Scientist: This site on the Organic solvent tolerance-like N-terminal domain-containing protein mixes greasy and aromatic side chains with charged ones, across several strands and a loop. How can a nanobody cover the greasy parts while giving the polar groups partners?

The target is MDRLYIHSDNLVIDQTKNQACFTGEVILWFDDMMVKTTNLEIFYKTVDNKKTIDYISIPSRLIAKRSNGQELLTATSAKYFVERKELVLLGDVIVQNKDGIIKTDKLVYYTELNNIDYSKSKN

The starting nanobody is QVQLVESGGGLVQAGGSLRLSCAASGFTIISAVMAWYRQAPGKEREWVAAINVLFGSTKYADSVKGRFTISRDNAKNTVYLQMNSLKPEDTAVYYCYVRTPGRYWGQGTQVTVSA

Folding the sequences together gives this model.
Amino acid sequence: MDRLYIHSDNLVIDQTKNQACFTGEVILWFDDMMVKTTNLEIFYKTVDNKKTIDYISIPSRLIAKRSNGQELLTATSAKYFVERKELVLLGDVIVQNKDGIIKTDKLVYYTELNNIDYSKSKN
Amino acid sequence: QVQLVESGGGLVQAGGSLRLSCAASGFTIISAVMAWYRQAPGKEREWVAAINVLFGSTKYADSVKGRFTISRDNAKNTVYLQMNSLKPEDTAVYYCYVRTPGRYWGQGTQVTVSA
Repeated sequence: MDRLYIHSDNLVIDQTKNQACFTGEVILWFDDMMVKTTNLEIFYKTVDNKKTIDYISIPSRLIAKRSNGQELLTATSAKYFVERKELVLLGDVIVQNKDGIIKTDKLVYYTELNNIDYSKSKN
Repeated sequence: QVQLVESGGGLVQAGGSLRLSCAASGFTIISAVMAWYRQAPGKEREWVAAINVLFGSTKYADSVKGRFTISRDNAKNTVYLQMNSLKPEDTAVYYCYVRTPGRYWGQGTQVTVSA
């Protein structure tokens, strides 16, 4: 069971737009990352009469740390596309890893490594 | 265009070692997820090991943990699989896989481990 944990000061749900908006002291945990930001939006879609998350938008500056705090990502904004397992980081992207610091305007990062179903996938 | 070229396969006695290479072209591997899969005759393709190239974090299938090591050399745009303590059960065609914009497979390299 994959879990997504979000803490924030405020939550507004707009059912007509299929979105949830989190504001104020936003903390998100997923996989081995903890993400801190001030605004986070979840956009849903309907598949087989069930709401599922389509993508997550972080339209404000974010800091992401991996589990032990040794690896750091910062950016002006981000989007995570759940089905593609693709995190797009935009604006003054800084990555600190064991090899040093990477600075770029855009980084596309894939969470596929953490998909435990790799061994069962046929396509 | 994206290409993956595996090399380093061959015949080896049980207990021996091989190092596979997957050279990438048409993209830089720096933020990709790269992996090795294998397929034995009559069996489904199975995942072996993966690396998050950006952070260097790795995961392994239980059957190879402690014996195989996946690594990368960003300057050479290449991922490696060091296979130690090889067993006849490791006999398979080994495929390199990349998740970058898109998903791509190499053509595979044969590894044969004799008793």

Colleague: We can follow its substitutions, comparing each variant with the parent, the best design so far. All structures and outcomes here are computed predictions, not measurements. Numbering runs sequentially along each chain, with no antibody scheme.

Scientist: What do Asn52Ile and Leu54Gln do in CDR2?

Colleague: They are predicted to impair binding severely. In the parent, Asn52 hydrogen-bonds to target Tyr109, and Leu54 rests against that ring and target Val95. The variant has no reliable pose, perhaps because isoleucine cannot make the hydrogen bond while glutamine brings a polar group to a greasy patch.

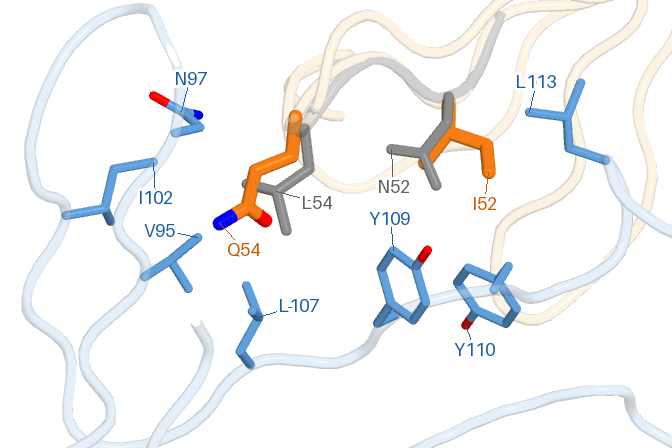
Leu54Gln and Asn52Ile overlaid on the parent's pose near target Val95, Tyr109 and Leu113, with old side chains gray, new ones orange and target residues blue. Only one of the repeated predictions is pictured each time, with dashes for its possible hydrogen bonds; the text follows the consensus of the predictions, so the two can differ.

Scientist: And Leu54Asn with Tyr97Ala?

Colleague: That variant is far less likely to bind, by the model, and its placement is uncertain. Asparagine is a polar stand-in for leucine, and alanine in CDR3 removes the ring that touches and hydrogen-bonds to target Glu112. Either could be responsible.

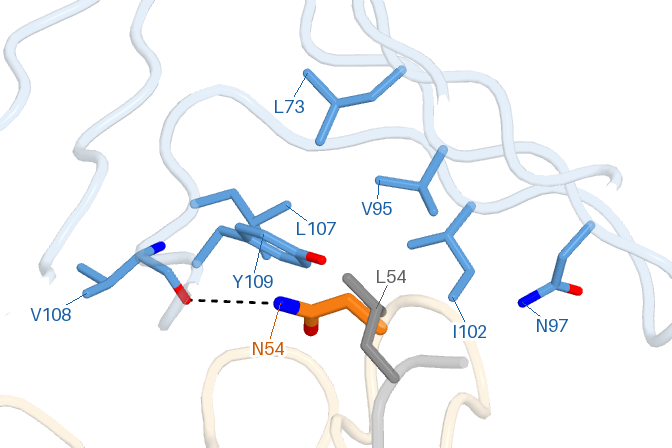
Leu54Asn near target Val95, Leu107 and Tyr109.

Scientist: How about Ser31Ile and Arg99Lys?

Colleague: The pair is predicted to destabilize the complex greatly, leaving no clear pose. Ser31 in CDR1 hydrogen-bonds to the backbone of target Val108, which an isoleucine side chain cannot do. Arg99 in CDR3 lies against target Tyr110, forms a salt bridge with Glu112 and bonds to the Arg84 backbone. Lysine keeps the charge but may not manage all those roles.

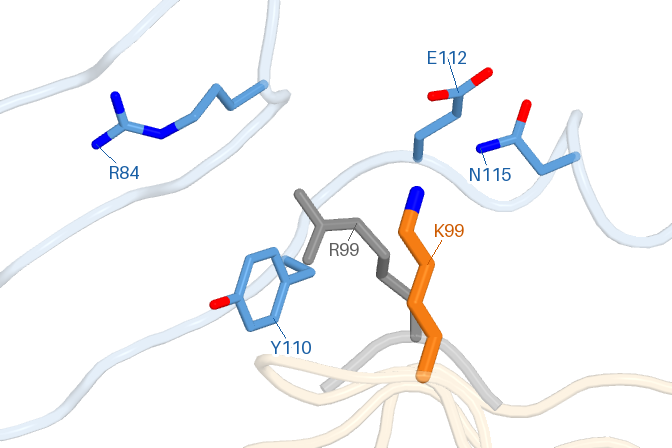
Arg99Lys near target Arg84, Tyr110 and Glu112.

Scientist: What happens with Ile51Asp, Leu54Tyr and Thr100Asn?

Colleague: Binding is predicted to suffer badly. The parent's Ile51 and Thr100 only graze target Leu113 and Tyr110, respectively, and the variant cannot be placed reliably. Tyrosine may be too bulky for the leucine's spot, or aspartate may disturb the nanobody's fold, since position 51 usually faces inward.

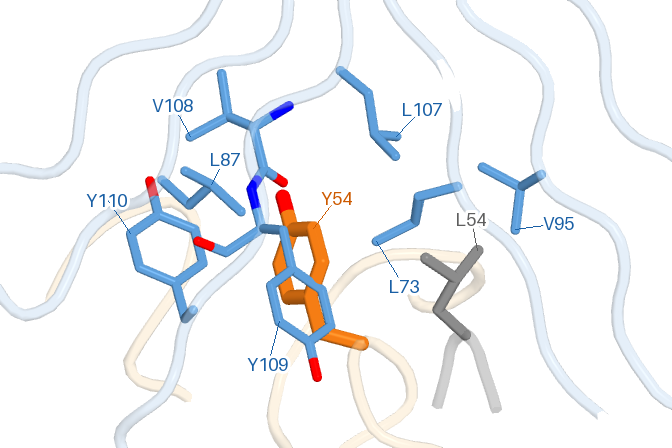
Leu54Tyr overlaid on the parent's pose near target Val95, Leu107 and Tyr109.

Scientist: What about Thr100Ala and Arg103Thr, both in CDR3?

Colleague: This variant is less likely to bind, by the model. Its pose is unresolved, but threonine cannot replace the salt bridge from Arg103 to target Glu112. That seems a likelier cost than losing Thr100's faint contact, though the two are not separated.

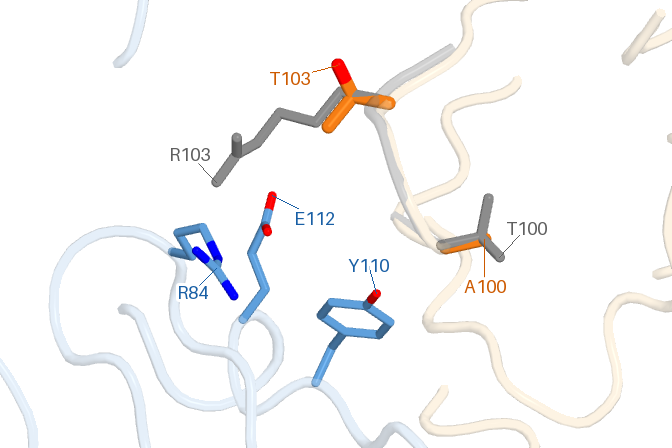
Arg103Thr and Thr100Ala overlaid on the parent's pose near target Arg84, Tyr110 and Glu112.

Scientist: Suppose we take Asn52Asp with Val53Ser.

Colleague: They are predicted to destabilize the complex strongly, and no dependable pose emerges. Val53 has no lasting target contact to lose. Aspartate keeps Asn52's shape, but replaces its hydrogen-bond donor with a negative charge, which may be costly against target Tyr109.

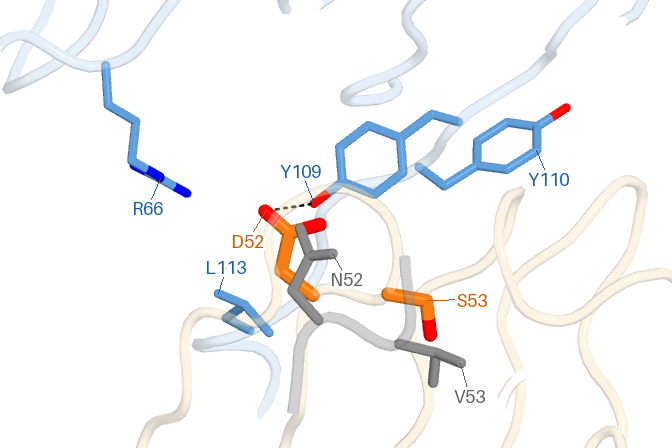
Asn52Asp and Val53Ser near target Tyr109, Tyr110 and Leu113.

Scientist: And Ser31Arg with Phe55Tyr?

Colleague: By the model, binding becomes much less likely. Phe55 in CDR2 nestles among target Arg66, Glu71, Leu73, Val95, Asn97 and Tyr109, where an added hydroxyl may not fit. Arginine could also spoil Ser31's short hydrogen bond to the target backbone. Without a trustworthy pose, both remain guesses.

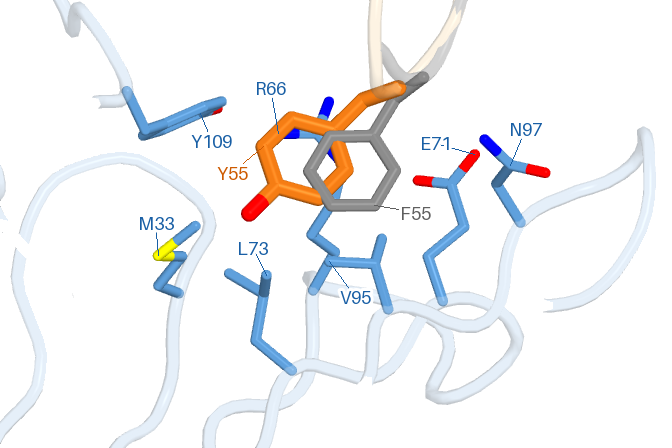
Phe55Tyr overlaid on the parent's pose among target Arg66, Glu71, Leu73, Val95 and Tyr109.

Scientist: How do Asn52Trp and Arg99Phe fare?

Colleague: They are predicted to impair binding greatly, with no settled arrangement. The parent's residues touch target Tyr109 and Tyr110, so rings might seem suitable. But tryptophan is much larger than asparagine, and phenylalanine offers neither Arg99's hydrogen bond nor its salt bridge.

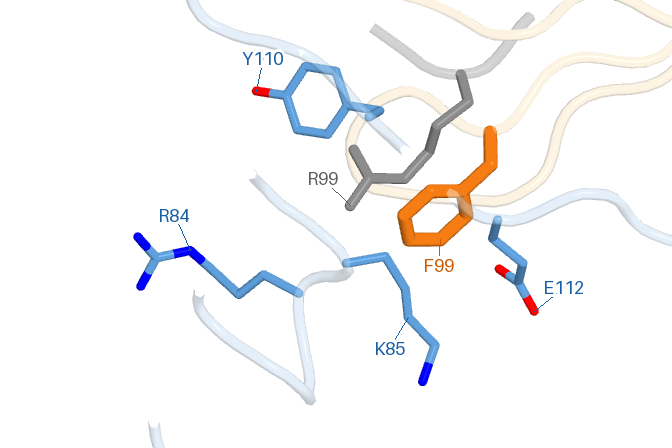
Arg99Phe near target Arg84, Tyr110 and Glu112.

Scientist: What of Leu54Arg with Phe55Tyr?

Colleague: The complex is predicted to be far less stable, and its geometry is unclear. Both parent residues cover target Val95 and Tyr109. Putting a charge and a hydroxyl there plausibly buries polar groups without suitable partners.

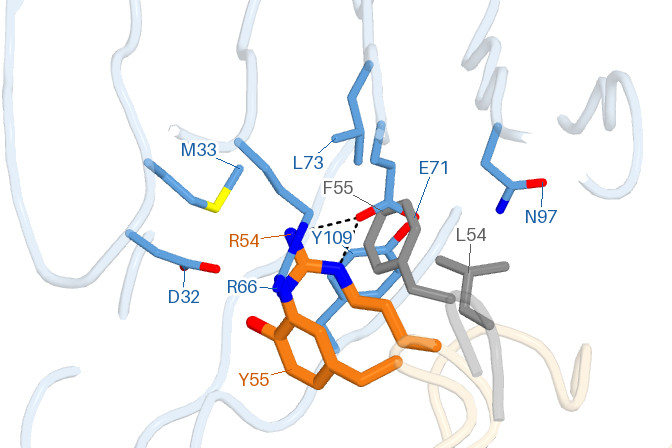
Phe55Tyr and Leu54Arg near target Arg66, Leu73, Asn97 and Tyr109.

Scientist: What do Ala32Gly and Ser57Asp do?

Colleague: They are predicted to improve binding, and this variant becomes the parent. In CDR2, Ser57's hydrogen bond to target Arg66 becomes a salt bridge from Asp57, despite the like charge of target Asp32 nearby. In CDR1, Gly32 brushes target Val108 and Tyr110, where alanine had no stable contact.

The pose also shifts. The nanobody's Asn52 and Leu54 leave target Tyr109, its Pro101 meets target Val108, and its Arg99 approaches the like-charged target Arg84. The salt bridge is an appealing explanation, but the glycine may contribute too.

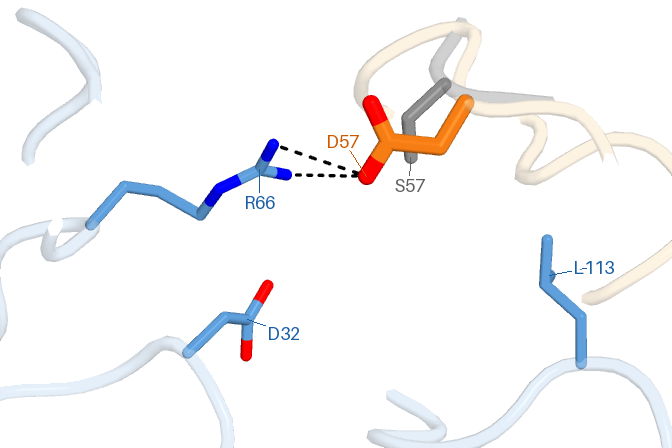
Ser57Asp near target Asp32, Arg66 and Leu113.

Scientist: Then what about Ile29Ala with Asp57Ser?

Colleague: That variant is much less likely to bind, by the model, and has no convincing pose. Serine gives up the salt bridge to target Arg66. Yet the starting design has a defined pose with serine, so this may be only part of the cause. Ile29 has no steady target contact but could support CDR1 internally.

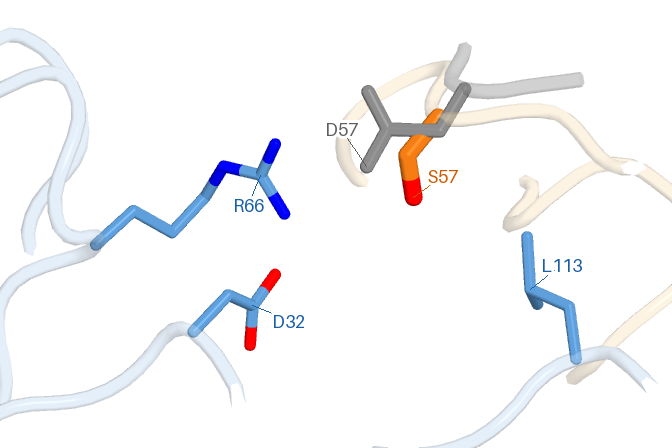
Asp57Ser near target Asp32, Arg66 and Leu113.

Scientist: And Phe55Tyr, Tyr97Pro and Arg99Lys together?

Colleague: They are predicted to destabilize the complex severely. In this parent, Phe55 keeps its pocket, Tyr97 lies against target Tyr118 and Arg99 against target Tyr110. The variant's position is undetermined. Proline could distort the strand entering CDR3, and the other substitutions have both appeared in poorly ranked variants, so no single cause stands out.

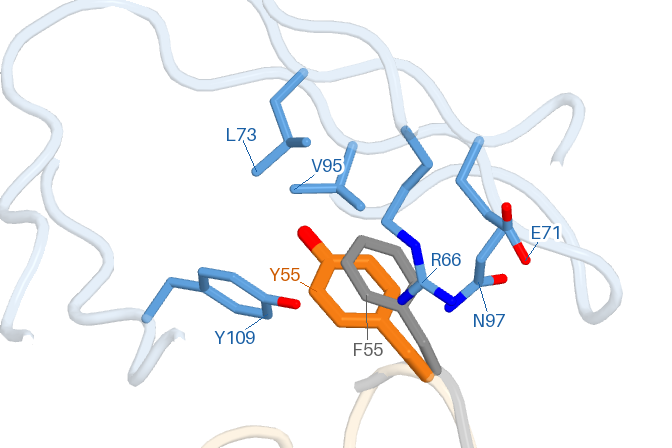
Phe55Tyr overlaid on the parent's pose among target Arg66, Leu73, Val95 and Tyr109.

Scientist: How does Leu54Asp with Arg103Pro turn out?

Colleague: It is predicted to impair binding heavily, with no credible pose. Aspartate would put a charge where Leu54 touches target Val95, probably at a cost in shedding water. Arg103 now only skims target Asp117, but proline might reshape CDR3.

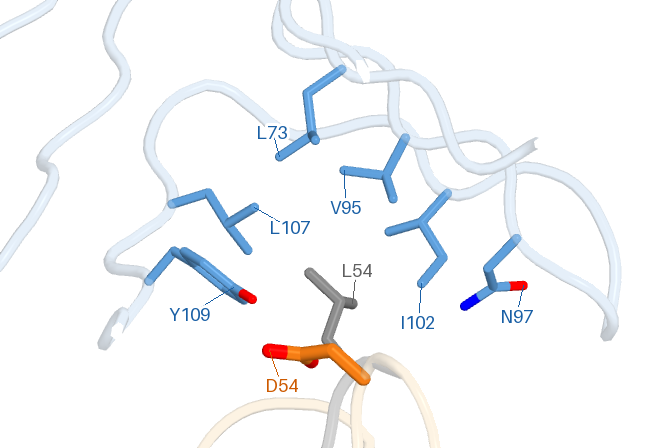
Leu54Asp overlaid on the parent's pose near target Val95, Asn97 and Leu107.

Scientist: What about Thr28Lys and Leu54Val?

Colleague: This variant is more likely to bind, by the model, and takes over as parent. Val54 keeps the backbone hydrogen bond to target Asn97 and sits against Leu107 and Tyr109 instead of Val95. The nanobody's Gly32 gains a backbone-to-backbone bond with target Val108, and its Asn52 touches target Tyr109 and bonds to the Tyr110 backbone. Some contacts go, including Trp47's with target Asn114.

The smaller greasy side chain may let the nanobody settle closer to that strand. Position 28 in CDR1 has no steady contact either way, though a contribution from lysine cannot be excluded.

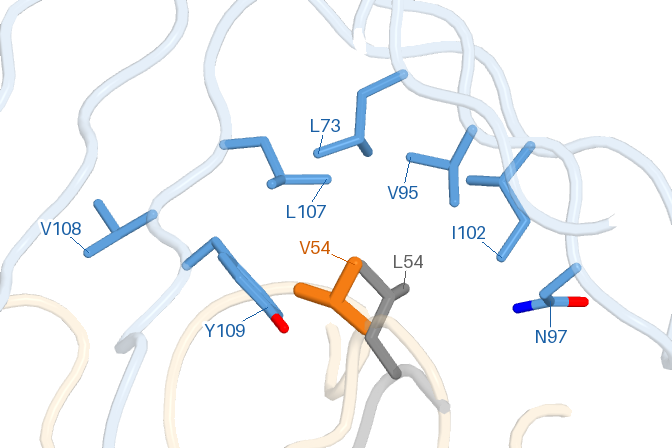
Leu54Val near target Val95, Asn97, Leu107 and Tyr109.

Scientist: And Gly32Met, Val54Ile and Pro101Lys?

Colleague: By the model, they make binding far less likely, and the pose becomes uncertain. Methionine could obstruct Gly32's backbone pairing with target Val108, and isoleucine adds bulk against target Leu107 and Tyr109. Lysine replaces a CDR3 proline that makes only glancing contacts. Crowding is plausible, but its source is not isolated.

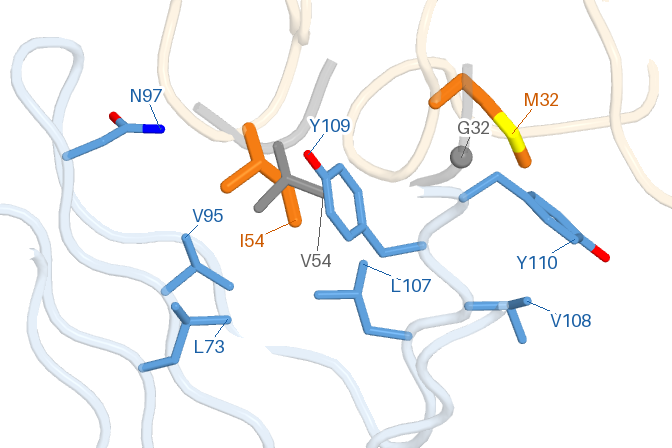
Val54Ile and Gly32Met near target Leu107, Val108 and Tyr109.

Scientist: What comes of Asn52Gln, Thr100Asp and Pro101Gly?

Colleague: They are predicted to stabilize the complex, and all carry forward into the new parent. Gln52 preserves asparagine's contacts with target Tyr109, Leu113 and the Tyr110 backbone. Asp100 lightly touches target Val108 and Tyr110, where threonine had no steady contact. Gly101 gains a backbone hydrogen bond to target Tyr110, perhaps because glycine is flexible and has the backbone NH that proline lacks.

Elsewhere, the nanobody's Ser31, Trp47 and Ala50 gain packing against target Val108, Asn114 and Leu113, respectively, while its Val54 loses target Tyr109, among other losses. The credit belongs to the set.

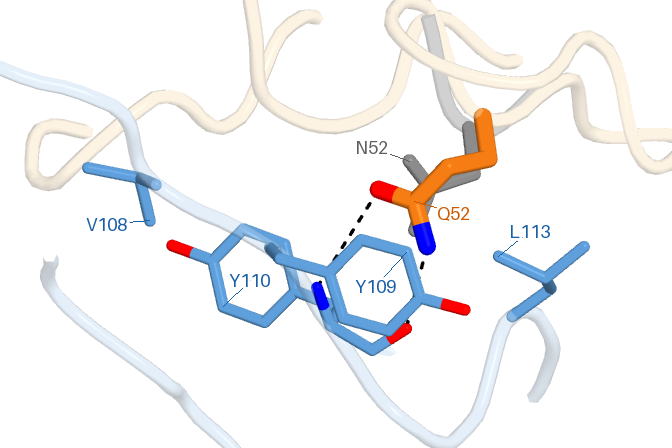
Asn52Gln near target Tyr109, Tyr110 and Leu113.

Scientist: How about Tyr97Phe with Arg103Glu?

Colleague: Predicted binding is essentially unchanged, so the parent stays. Both parent residues hydrogen-bond to the backbone of target Asp117, and Arg103 also forms a salt bridge with it. Those bonds disappear, but Phe97 leans on target Ile116, Glu103 grazes it, and the nanobody's Arg99 bonds to the target Asn115 backbone. The new contacts may offset the losses.

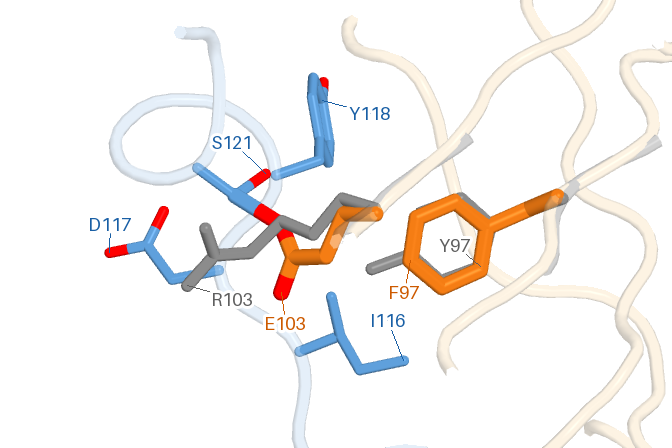
Tyr97Phe and Arg103Glu near target Ile116, Asp117 and Tyr118.

Scientist: And Ile29Pro with Ile30Tyr in CDR1?

Colleague: The variant is about as likely to bind, by the model, and is not kept. Position 29 remains without steady contact. Tyr30 trades isoleucine's contact with target Thr104 for packing against Ile102 and a hydrogen bond to Asp99. The nanobody's Lys28 gains a salt bridge to target Asp105, but its Ser31 and Phe55 lose packing against target Val108 and Val95. These changes appear to cancel.

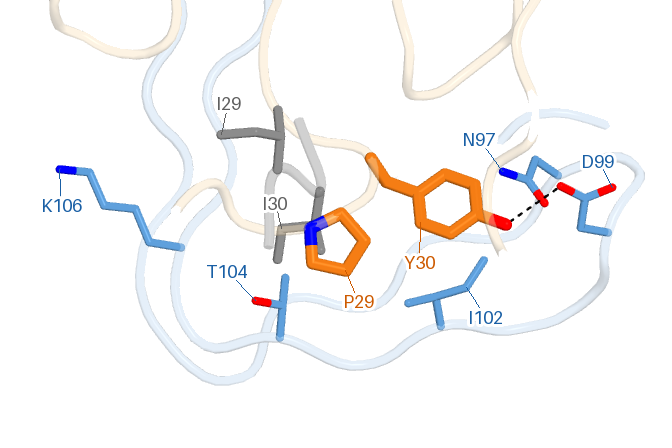
Ile30Tyr and Ile29Pro near target Asp99, Ile102 and Thr104.

Scientist: What does Ile30Tyr do with Tyr97Phe?

Colleague: The complex is predicted to be about equally stable, and the parent remains. Tyr30 loses target Thr104 and this time finds no steady partner, so its earlier hydrogen bond looks unreliable. Phe97 again exchanges the bond to target Asp117 for contact with Ile116, suggesting that the hydroxyl is dispensable here.

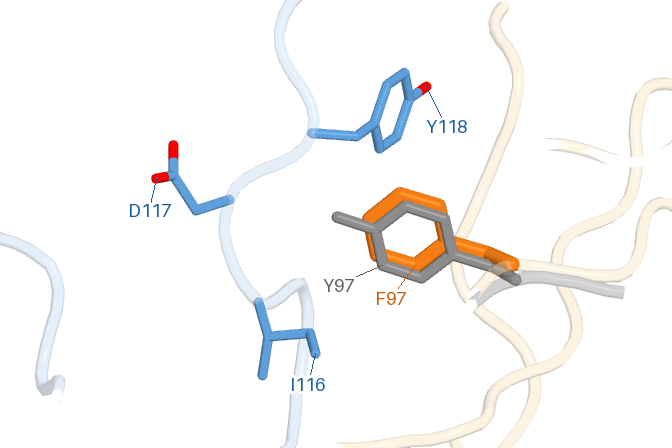
Tyr97Phe near target Ile116, Asp117 and Tyr118.

Scientist: Which design is best overall?

Colleague: The one carrying Thr28Lys, Ala32Gly, Asn52Gln, Leu54Val, Ser57Asp, Thr100Asp and Pro101Gly. By the model, it is far more likely to bind than the start, and its interface is predicted with confidence.

Its sequence is QVQLVESGGGLVQAGGSLRLSCAASGFKIISGVMAWYRQAPGKEREWVAAIQVVFGDTKYADSVKGRFTISRDNAKNTVYLQMNSLKPEDTAVYYCYVRDGGRYWGQGTQVTVSA

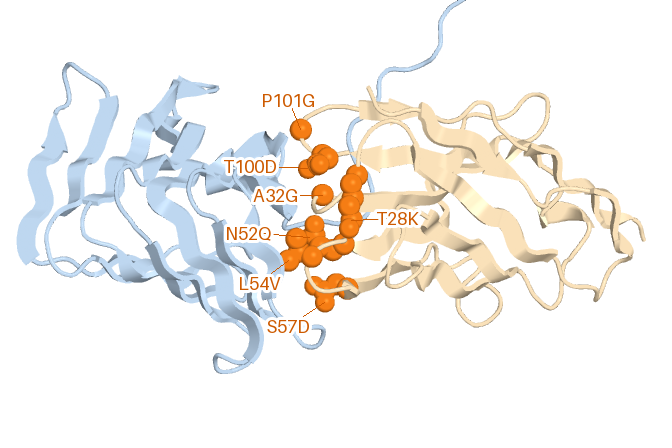
The whole final complex, with the target pale blue, the nanobody pale orange and side chains that differ from the start as orange spheres.

Scientist: So what does this target want from a binder?

Colleague: The predictions favor a close fit along the target strand from Leu107 to Tyr110. On the nanobody, that means small Ser31 and Gly32 bonding to the target Val108 backbone, a neutral amide at 52, and Gly101 and Arg99 bonding to target Tyr110. They also favor compact, greasy Val54 against target Leu107, Phe55 in the pocket around target Leu73, Val95 and Tyr109, and Asp57 opposite target Arg66.

The target's loop adds further contacts, with Leu113 and Asn114 meeting the nanobody's CDR2 and Tyr118 meeting its framework residues Tyr37, Arg45 and Trp105. In the best design, nanobody positions 30, 97 and 103 tolerate some change.

The predictions disfavor variants with bulk at nanobody positions 31 or 32, a charged or hydrophobic residue at 52, a polar or larger one at 54, tyrosine at 55, a replacement for Arg99, or proline at 97 or 103. Every substitution comes with others, so these are patterns across combinations, and real binding remains unknown.